Reading a minibinder interface, mutation by mutation

The target is a DUF2007 domain-containing protein from Caproiciproducens galactitolivorans: MEPWSRSEVYVGYSNSTFQDICSLFEVNKIAYDYHVENQFSGMGRMQDRMAVTRENPDFENLYTIYVAKPDLKQAKRILEQANIQ

The starting design is a 94-residue minibinder: MEKTERYRRAALRLIDRGEVGSPPLRRLFRALFAAVGRLDGISPARAERSIEAFVRSVTRALGGSLDAVKRRARRQVNRLARVLRFHERLRRDQ

Predicted starting complex, target first:
């Protein structure tokens, strides 16, 4: 999905919220893409990254979910009805 | 949003000046992490542990030059602000 044709519907660190949104979109047949950015990747040696990850579990991954711009209103409605957002 | 942008800009100014381990920058990171934690359902106690772990990782010699430390710090400030800006947009659109 191209960056100019998409809108963000979630940006955050919660794995459970991320999975819940993806499941809702699958059930409702909303096309979506996502990106997962590990906050500690590229930090020094692997042992150091593992230690930092263990110490920072709640902020390990930054999740972003996208939908196509034409689907944004429907996607937001679904999320609001599910009390996710 | 105005608070988020004030904190982001203040943090970036300190980082650009090379003050990456300074008490003012640590306070700004604490504020940003705590705000994000509240939005993602992270308890205050867990958020505080994560803030302290992050502060340690910035001050720990994990490798890299001052430039590398600055880049990592800038990225983290902007990521936290991005989460907060996203939630501000949600509130405005409700």

The site on the target includes strand residues Glu8 to Gly12 and Glu37, loop residues Tyr13, Gln39 to Met43, Asn56, Asp58 and Phe59, and helical residues Asp48, Glu55 and Lys76. Every structure and binding outcome here is predicted rather than measured. Each step mutates the binder and is compared with the baseline, the best design up to that point.

What do Gly37Leu and Asp40Val in helix 2 do alongside Ile42Glu in the following loop? They are predicted to diminish binding. Leu37 and Val40 pack against target Phe59, but Asp40's hydrogen bonds to target Tyr10 and the Tyr13 backbone disappear. Glu42 also brings a negative charge close to target Asp58, which may repel it.

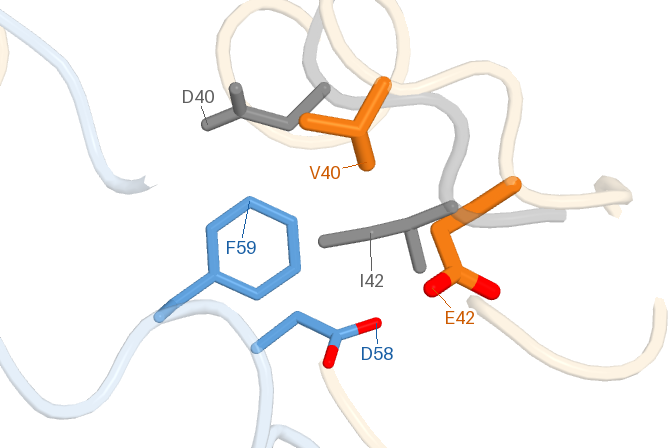
Asp40Val and Ile42Glu near target Asp58 and Phe59, with old side chains gray, new ones orange and target residues blue. Only one of the repeated predictions is pictured each time, with dashes for its possible hydrogen bonds; the text goes by what most predictions agree on, which may be fewer bonds.

How does the binder take Ile42Trp, Ser50His in helix 3 and Val83Met in helix 4? It is expected to be a much weaker binder. Originally, residues 42 and 50 lie against target Phe59, and Val83 against target Val11 to Tyr13. All three grow, so crowding is plausible, but the model finds no reliable placement to inspect.

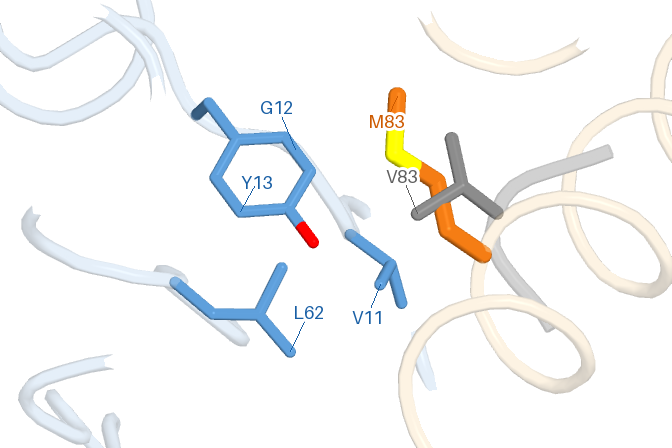
Val83Met with target Val11, Gly12, Tyr13 and Leu62.

What follows from Ala53Tyr and Phe54Val in helix 3, with His87Leu in helix 4? The set is predicted to diminish binding. Tyr53 leaves target Glu55 for Phe40, Met46 and Met50, while Val54 trades a backbone hydrogen bond with target Asn56 for packing on Phe40 and Phe59. Residue 87 stays peripheral. The added hydrophobic contact apparently does not pay for the rearrangement.

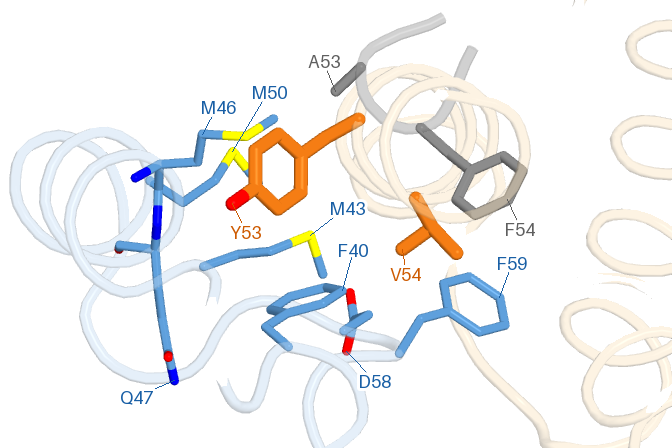
Ala53Tyr and Phe54Val near target Phe40, Met46, Met50 and Phe59.

What about Asp40Asn, Ala53Arg and Phe54His? Predicted binding is essentially unchanged. Asn40 loses the aspartate's hydrogen bonds and only grazes target Tyr13, while Arg53 still lies against target Glu55 and His54 keeps the backbone bond to target Asn56. Those bonds at position 40 therefore seem dispensable, at least in this combination.

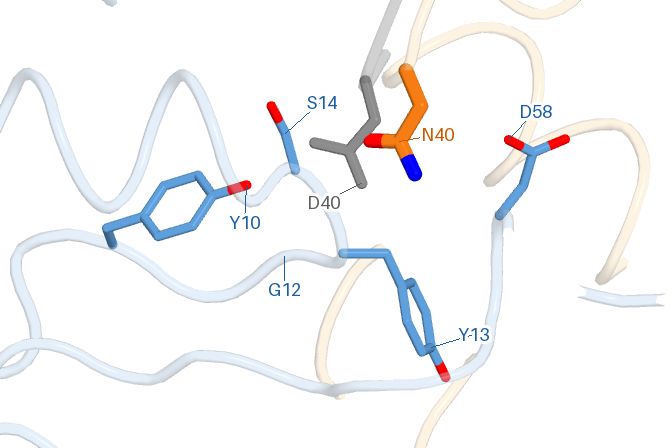
Asp40Asn with target Tyr10, Tyr13 and Ser14.

How does helix 4 respond to Arg82Tyr, Val83Ile and Asp93Ala? The result is expected to be a weaker binder. Tyr82 replaces a salt bridge to target Glu8 with a hydrogen bond, Ile83 loses target Gly12, and Ala93 cannot pair with target Lys76. Binder Arg89 also loses its bridge to Glu8. The combined loss of charge pairs may be responsible.

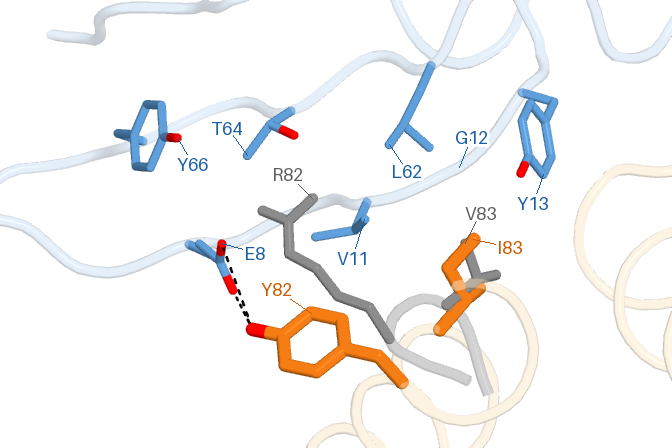
Arg82Tyr and Val83Ile near target Glu8, Val11, Tyr13 and Thr64.

What happens with Asp40Leu and Ile42His? The pair is predicted to diminish binding. His42 gains a hydrogen bond to target Asp58, but Leu40 abandons target Tyr10 and Tyr13 for Phe59, and binder Leu80 and Val83 lose packing on Tyr13 and Val11 respectively. A hydrophobic residue at 40 may shift how the helices sit.

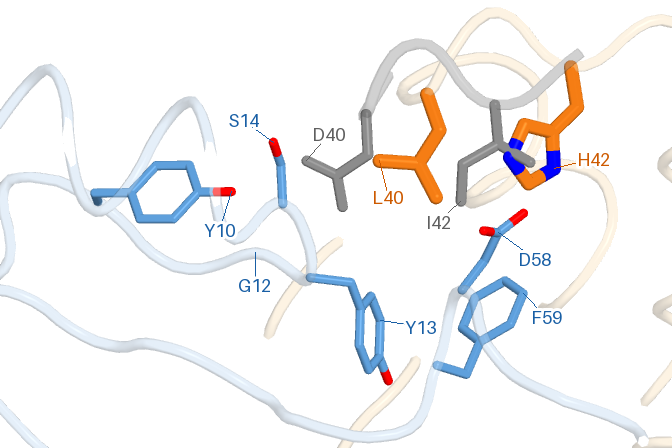
Asp40Leu and Ile42His near target Tyr10, Tyr13, Asp58 and Phe59.

Where do Ile42Arg, Ser50His and Val83Leu lead? They are predicted to diminish binding sharply. Arginine could in principle pair with target Asp58, but no dependable complex emerges. The same three positions were enlarged earlier with a similar result, and Ser50His, beside target Phe59, is common to both sets. That makes it a suspect, though it is never tested alone.

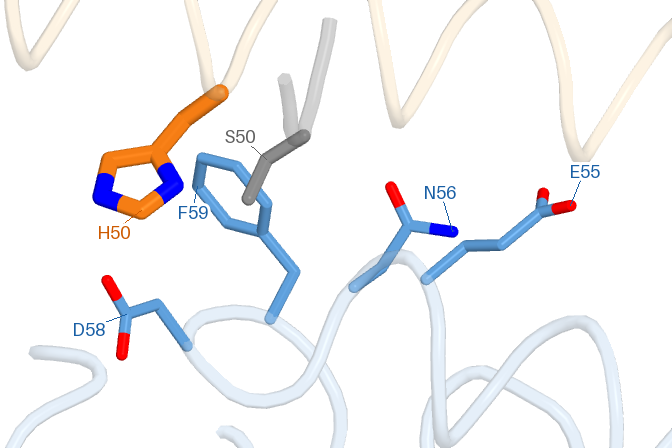
Ser50His with target Glu55, Asn56, Asp58 and Phe59.

What is the effect of Asp40Trp with Ser50Met and Arg60Leu in helix 3? This is expected to be a far weaker binder. Trp40 swaps hydrogen bonds for packing on target Tyr13, Ser14 and Asp58, Met50 stays on target Phe59, and Leu60 meets the charged target Asp48. Binder Leu80 and Val83 again lose packing, suggesting that the added bulk displaces helix 4.

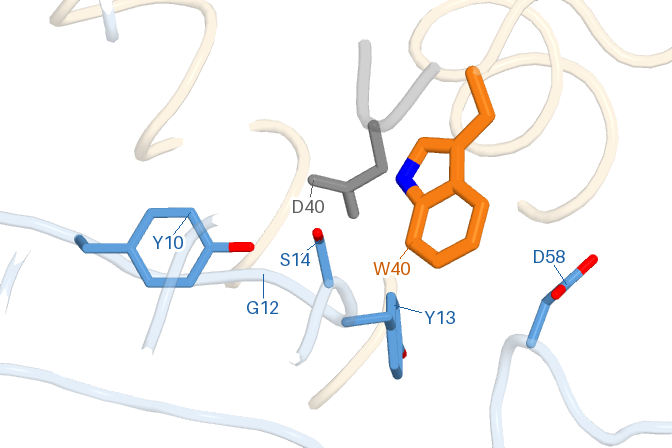
Asp40Trp with target Tyr10, Tyr13, Ser14 and Asp58.

Does Arg72Met, in helix 4, make a difference? Predicted binding holds steady. Methionine packs on target Met43 as arginine did, so a long side chain seems sufficient here without the charge.

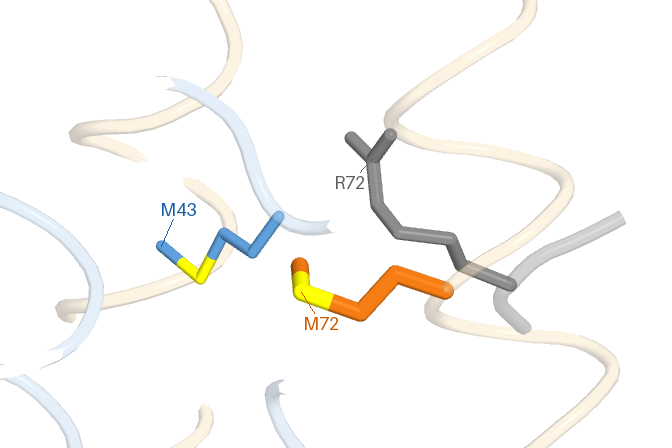
Arg72Met beside target Met43.

How do Leu62Val, in the loop after helix 3, and Phe86Leu and Asp93Glu, in helix 4, fare? They are predicted to diminish binding. Glu93 keeps the salt bridge to target Lys76, but the shorter Val62 no longer reaches target Met43 and Asp48, and Leu86 exchanges target Val9 for Glu8. A leucine may cover this strand less well than a flat ring.

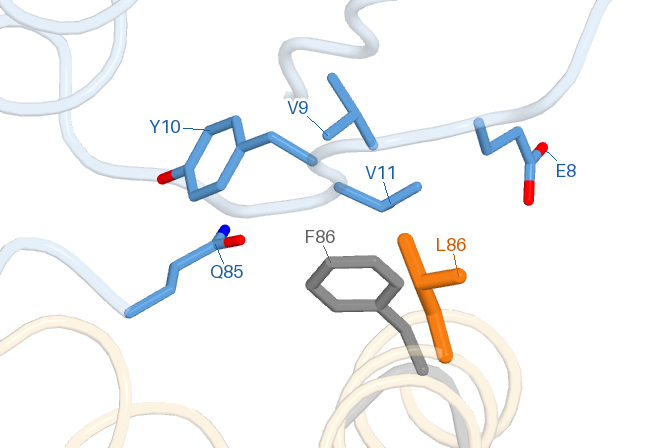
Phe86Leu with target Glu8, Val9, Tyr10 and Val11.

What comes of Phe33Tyr in helix 2 with Arg82Gln? Binding is expected to stay about level. Tyr33 preserves the aromatic contact with target Phe59. Gln82 gives up the bonds to target Glu8 and Thr64 but still packs on Val11, so losing this salt bridge is unlikely to explain the earlier Arg82Tyr set by itself.

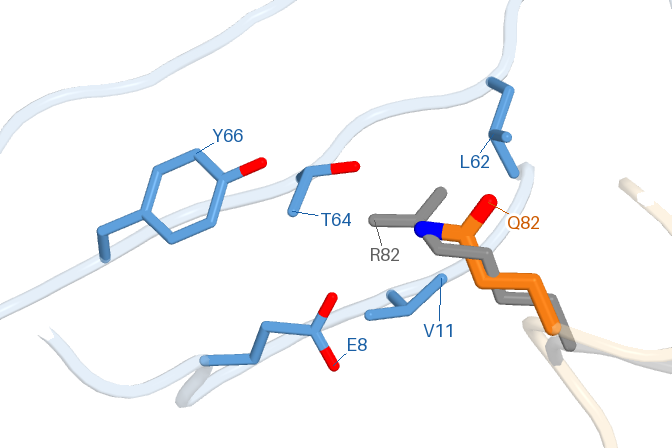
Arg82Gln with target Glu8, Val11 and Thr64.

And Phe54Leu on its own? It makes little difference to predicted binding. Leucine exchanges the backbone hydrogen bond to target Asn56 for packing on Phe40, Asn56 and Phe59. Position 54 evidently does not need a ring.

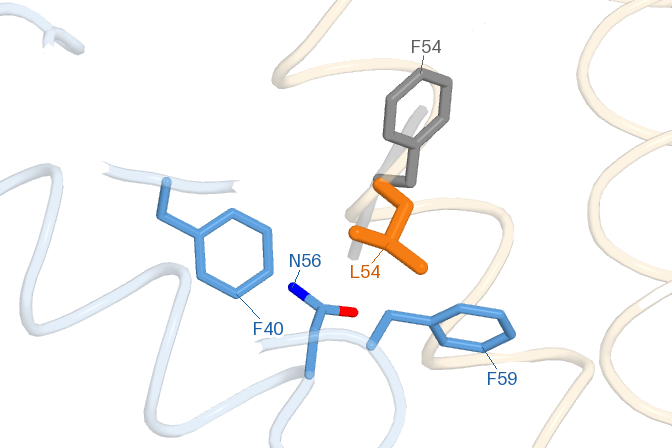
Phe54Leu with target Phe40, Asn56 and Phe59.

What does Asp40Asn do when joined by Arg46Ser and Ser57Glu in helix 3? The combination is predicted to boost binding and becomes the baseline. Asn40 keeps the hydrogen bond to the target's Tyr13 backbone, Ser46 replaces a salt bridge to target Asp58 with a hydrogen bond, and Glu57 reaches target Met43 instead of Val52. Short polar groups may suit these loops, but no single mutation can claim the gain.

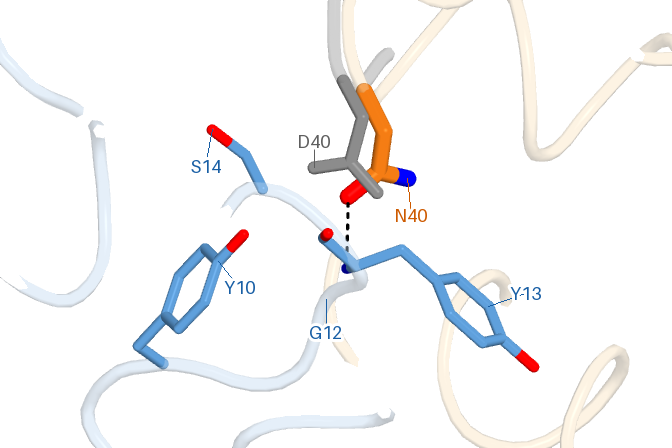
Asp40Asn with target Tyr10, Gly12, Tyr13 and Ser14.

What if helix 4 takes Gln76Asn and Arg79Ala? The design is expected to be a stronger binder, and both mutations join the baseline. Residue 76 loses its hydrogen bond to target Gln39, and residue 79 its salt bridge to target Glu37 and most of its packing. However, binder Arg75 now lies against Glu37, and Arg72 and Arg49 bond to the target backbone at Gln39 and Glu55 respectively. Shortening the pair may let neighbors settle into better positions.

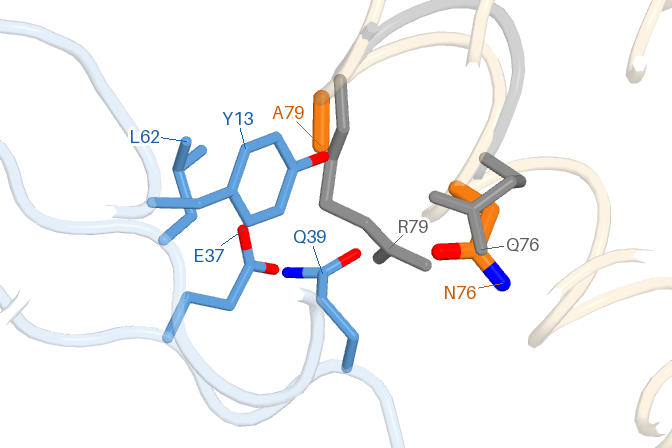
Arg79Ala and Gln76Asn near target Tyr13, Glu37, Gln39 and Leu62.

What does Gly37Ala do alone? It is predicted to boost binding and is carried into the baseline. Like glycine, alanine only brushes target Phe59, so contacts do not explain the gain. Alanine favors helices more than glycine does and may steady helix 2 while adding little bulk.

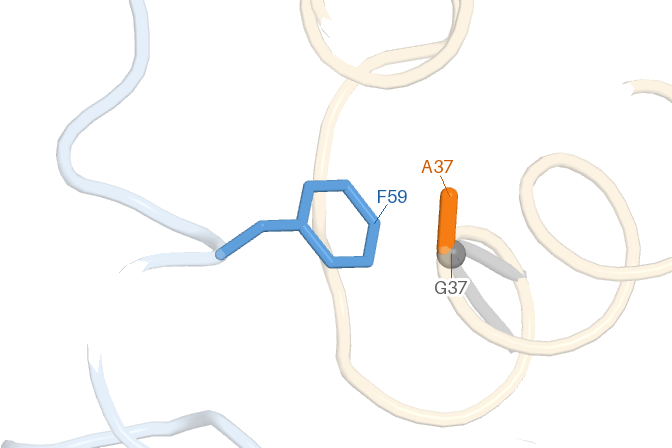
Gly37Ala near target Phe59.

How does the new baseline respond to Phe33Val and Ala37Gly? The pair is predicted to diminish binding greatly. Val33 still touches target Phe59 but offers less surface than a ring, and Gly37 has no lasting contact. Hydrogen bonds from binder Ser46 to target Asn56 and from Arg72 to target Gln39 also vanish. Both mutations could loosen helix 2, and the second undoes an established gain.

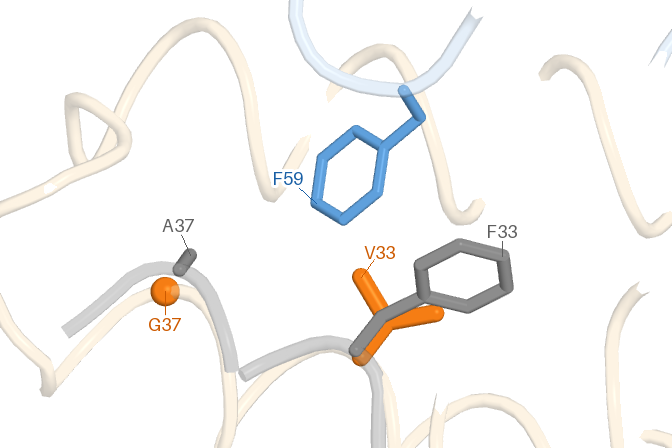
Phe33Val and Ala37Gly near target Phe59.

What about Ala37Val with Arg72Ser? This is expected to be a much weaker binder. Val37 adds no real packing on target Phe59, and its branched side chain suits a helix less well. Ser72 still touches target Met43 but loses Gly42 and the Gln39 backbone bond. Binder Asn40, Ser46 and Arg49 lose hydrogen bonds too, and either mutation could be behind the disruption.

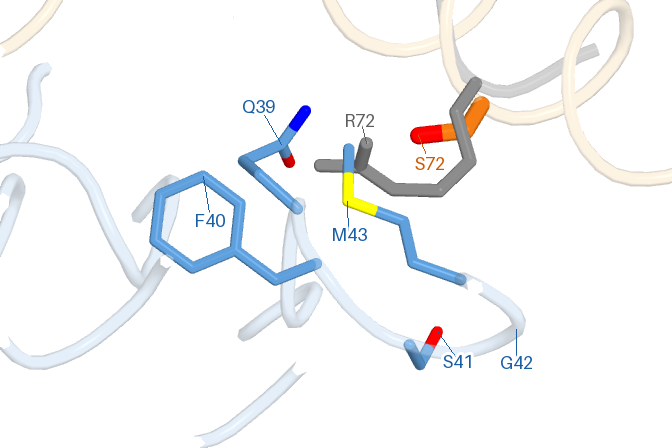
Arg72Ser with target Gln39, Gly42 and Met43.

The best design carries Gly37Ala, Asp40Asn, Arg46Ser, Ser57Glu, Gln76Asn and Arg79Ala. It is expected to be a far stronger binder than the start, with a confidently modelled interface: MEKTERYRRAALRLIDRGEVGSPPLRRLFRALFAAVARLNGISPASAERSIEAFVREVTRALGGSLDAVKRRARRNVNALARVLRFHERLRRDQ

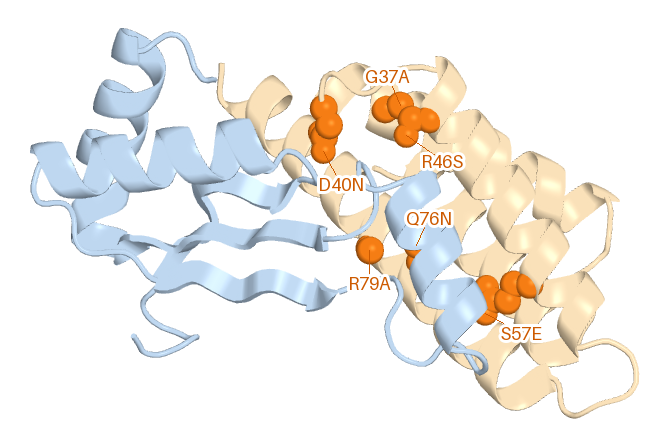
The final complex, with the target pale blue, the binder pale orange and the side chains that differ from the start as orange spheres.

What does this target want? The predictions favor hydrophobic cover on two patches. Binder Val36, Ile42 and an aromatic residue at 33 surround target Phe59, while Leu80, Val83 and Phe86 cover target Val9 to Tyr13. Around these, the favored design uses short polar residues, Asn40, Ser46 and Ser50, to hydrogen-bond with the target's Tyr13 backbone, Asn56 and Asp58. Long side chains at binder 57, 72 and 75 reach the target's Gln39 to Met43 loop. Salt bridges join binder Arg56, Arg60, Arg82, Arg89 and Asp93 to the target, although those of Arg56 and Arg82 appear dispensable.

The predictions also favor alanine at binder 37 and the shorter pair at 76 and 79. They lean against hydrophobic residues at 40, larger residues at 50 and 83, a negative charge at 42, and trimming 33, 62, 72 or 86. These cautions come from mutations made in groups, so they are less certain than the predicted gain from Ala37.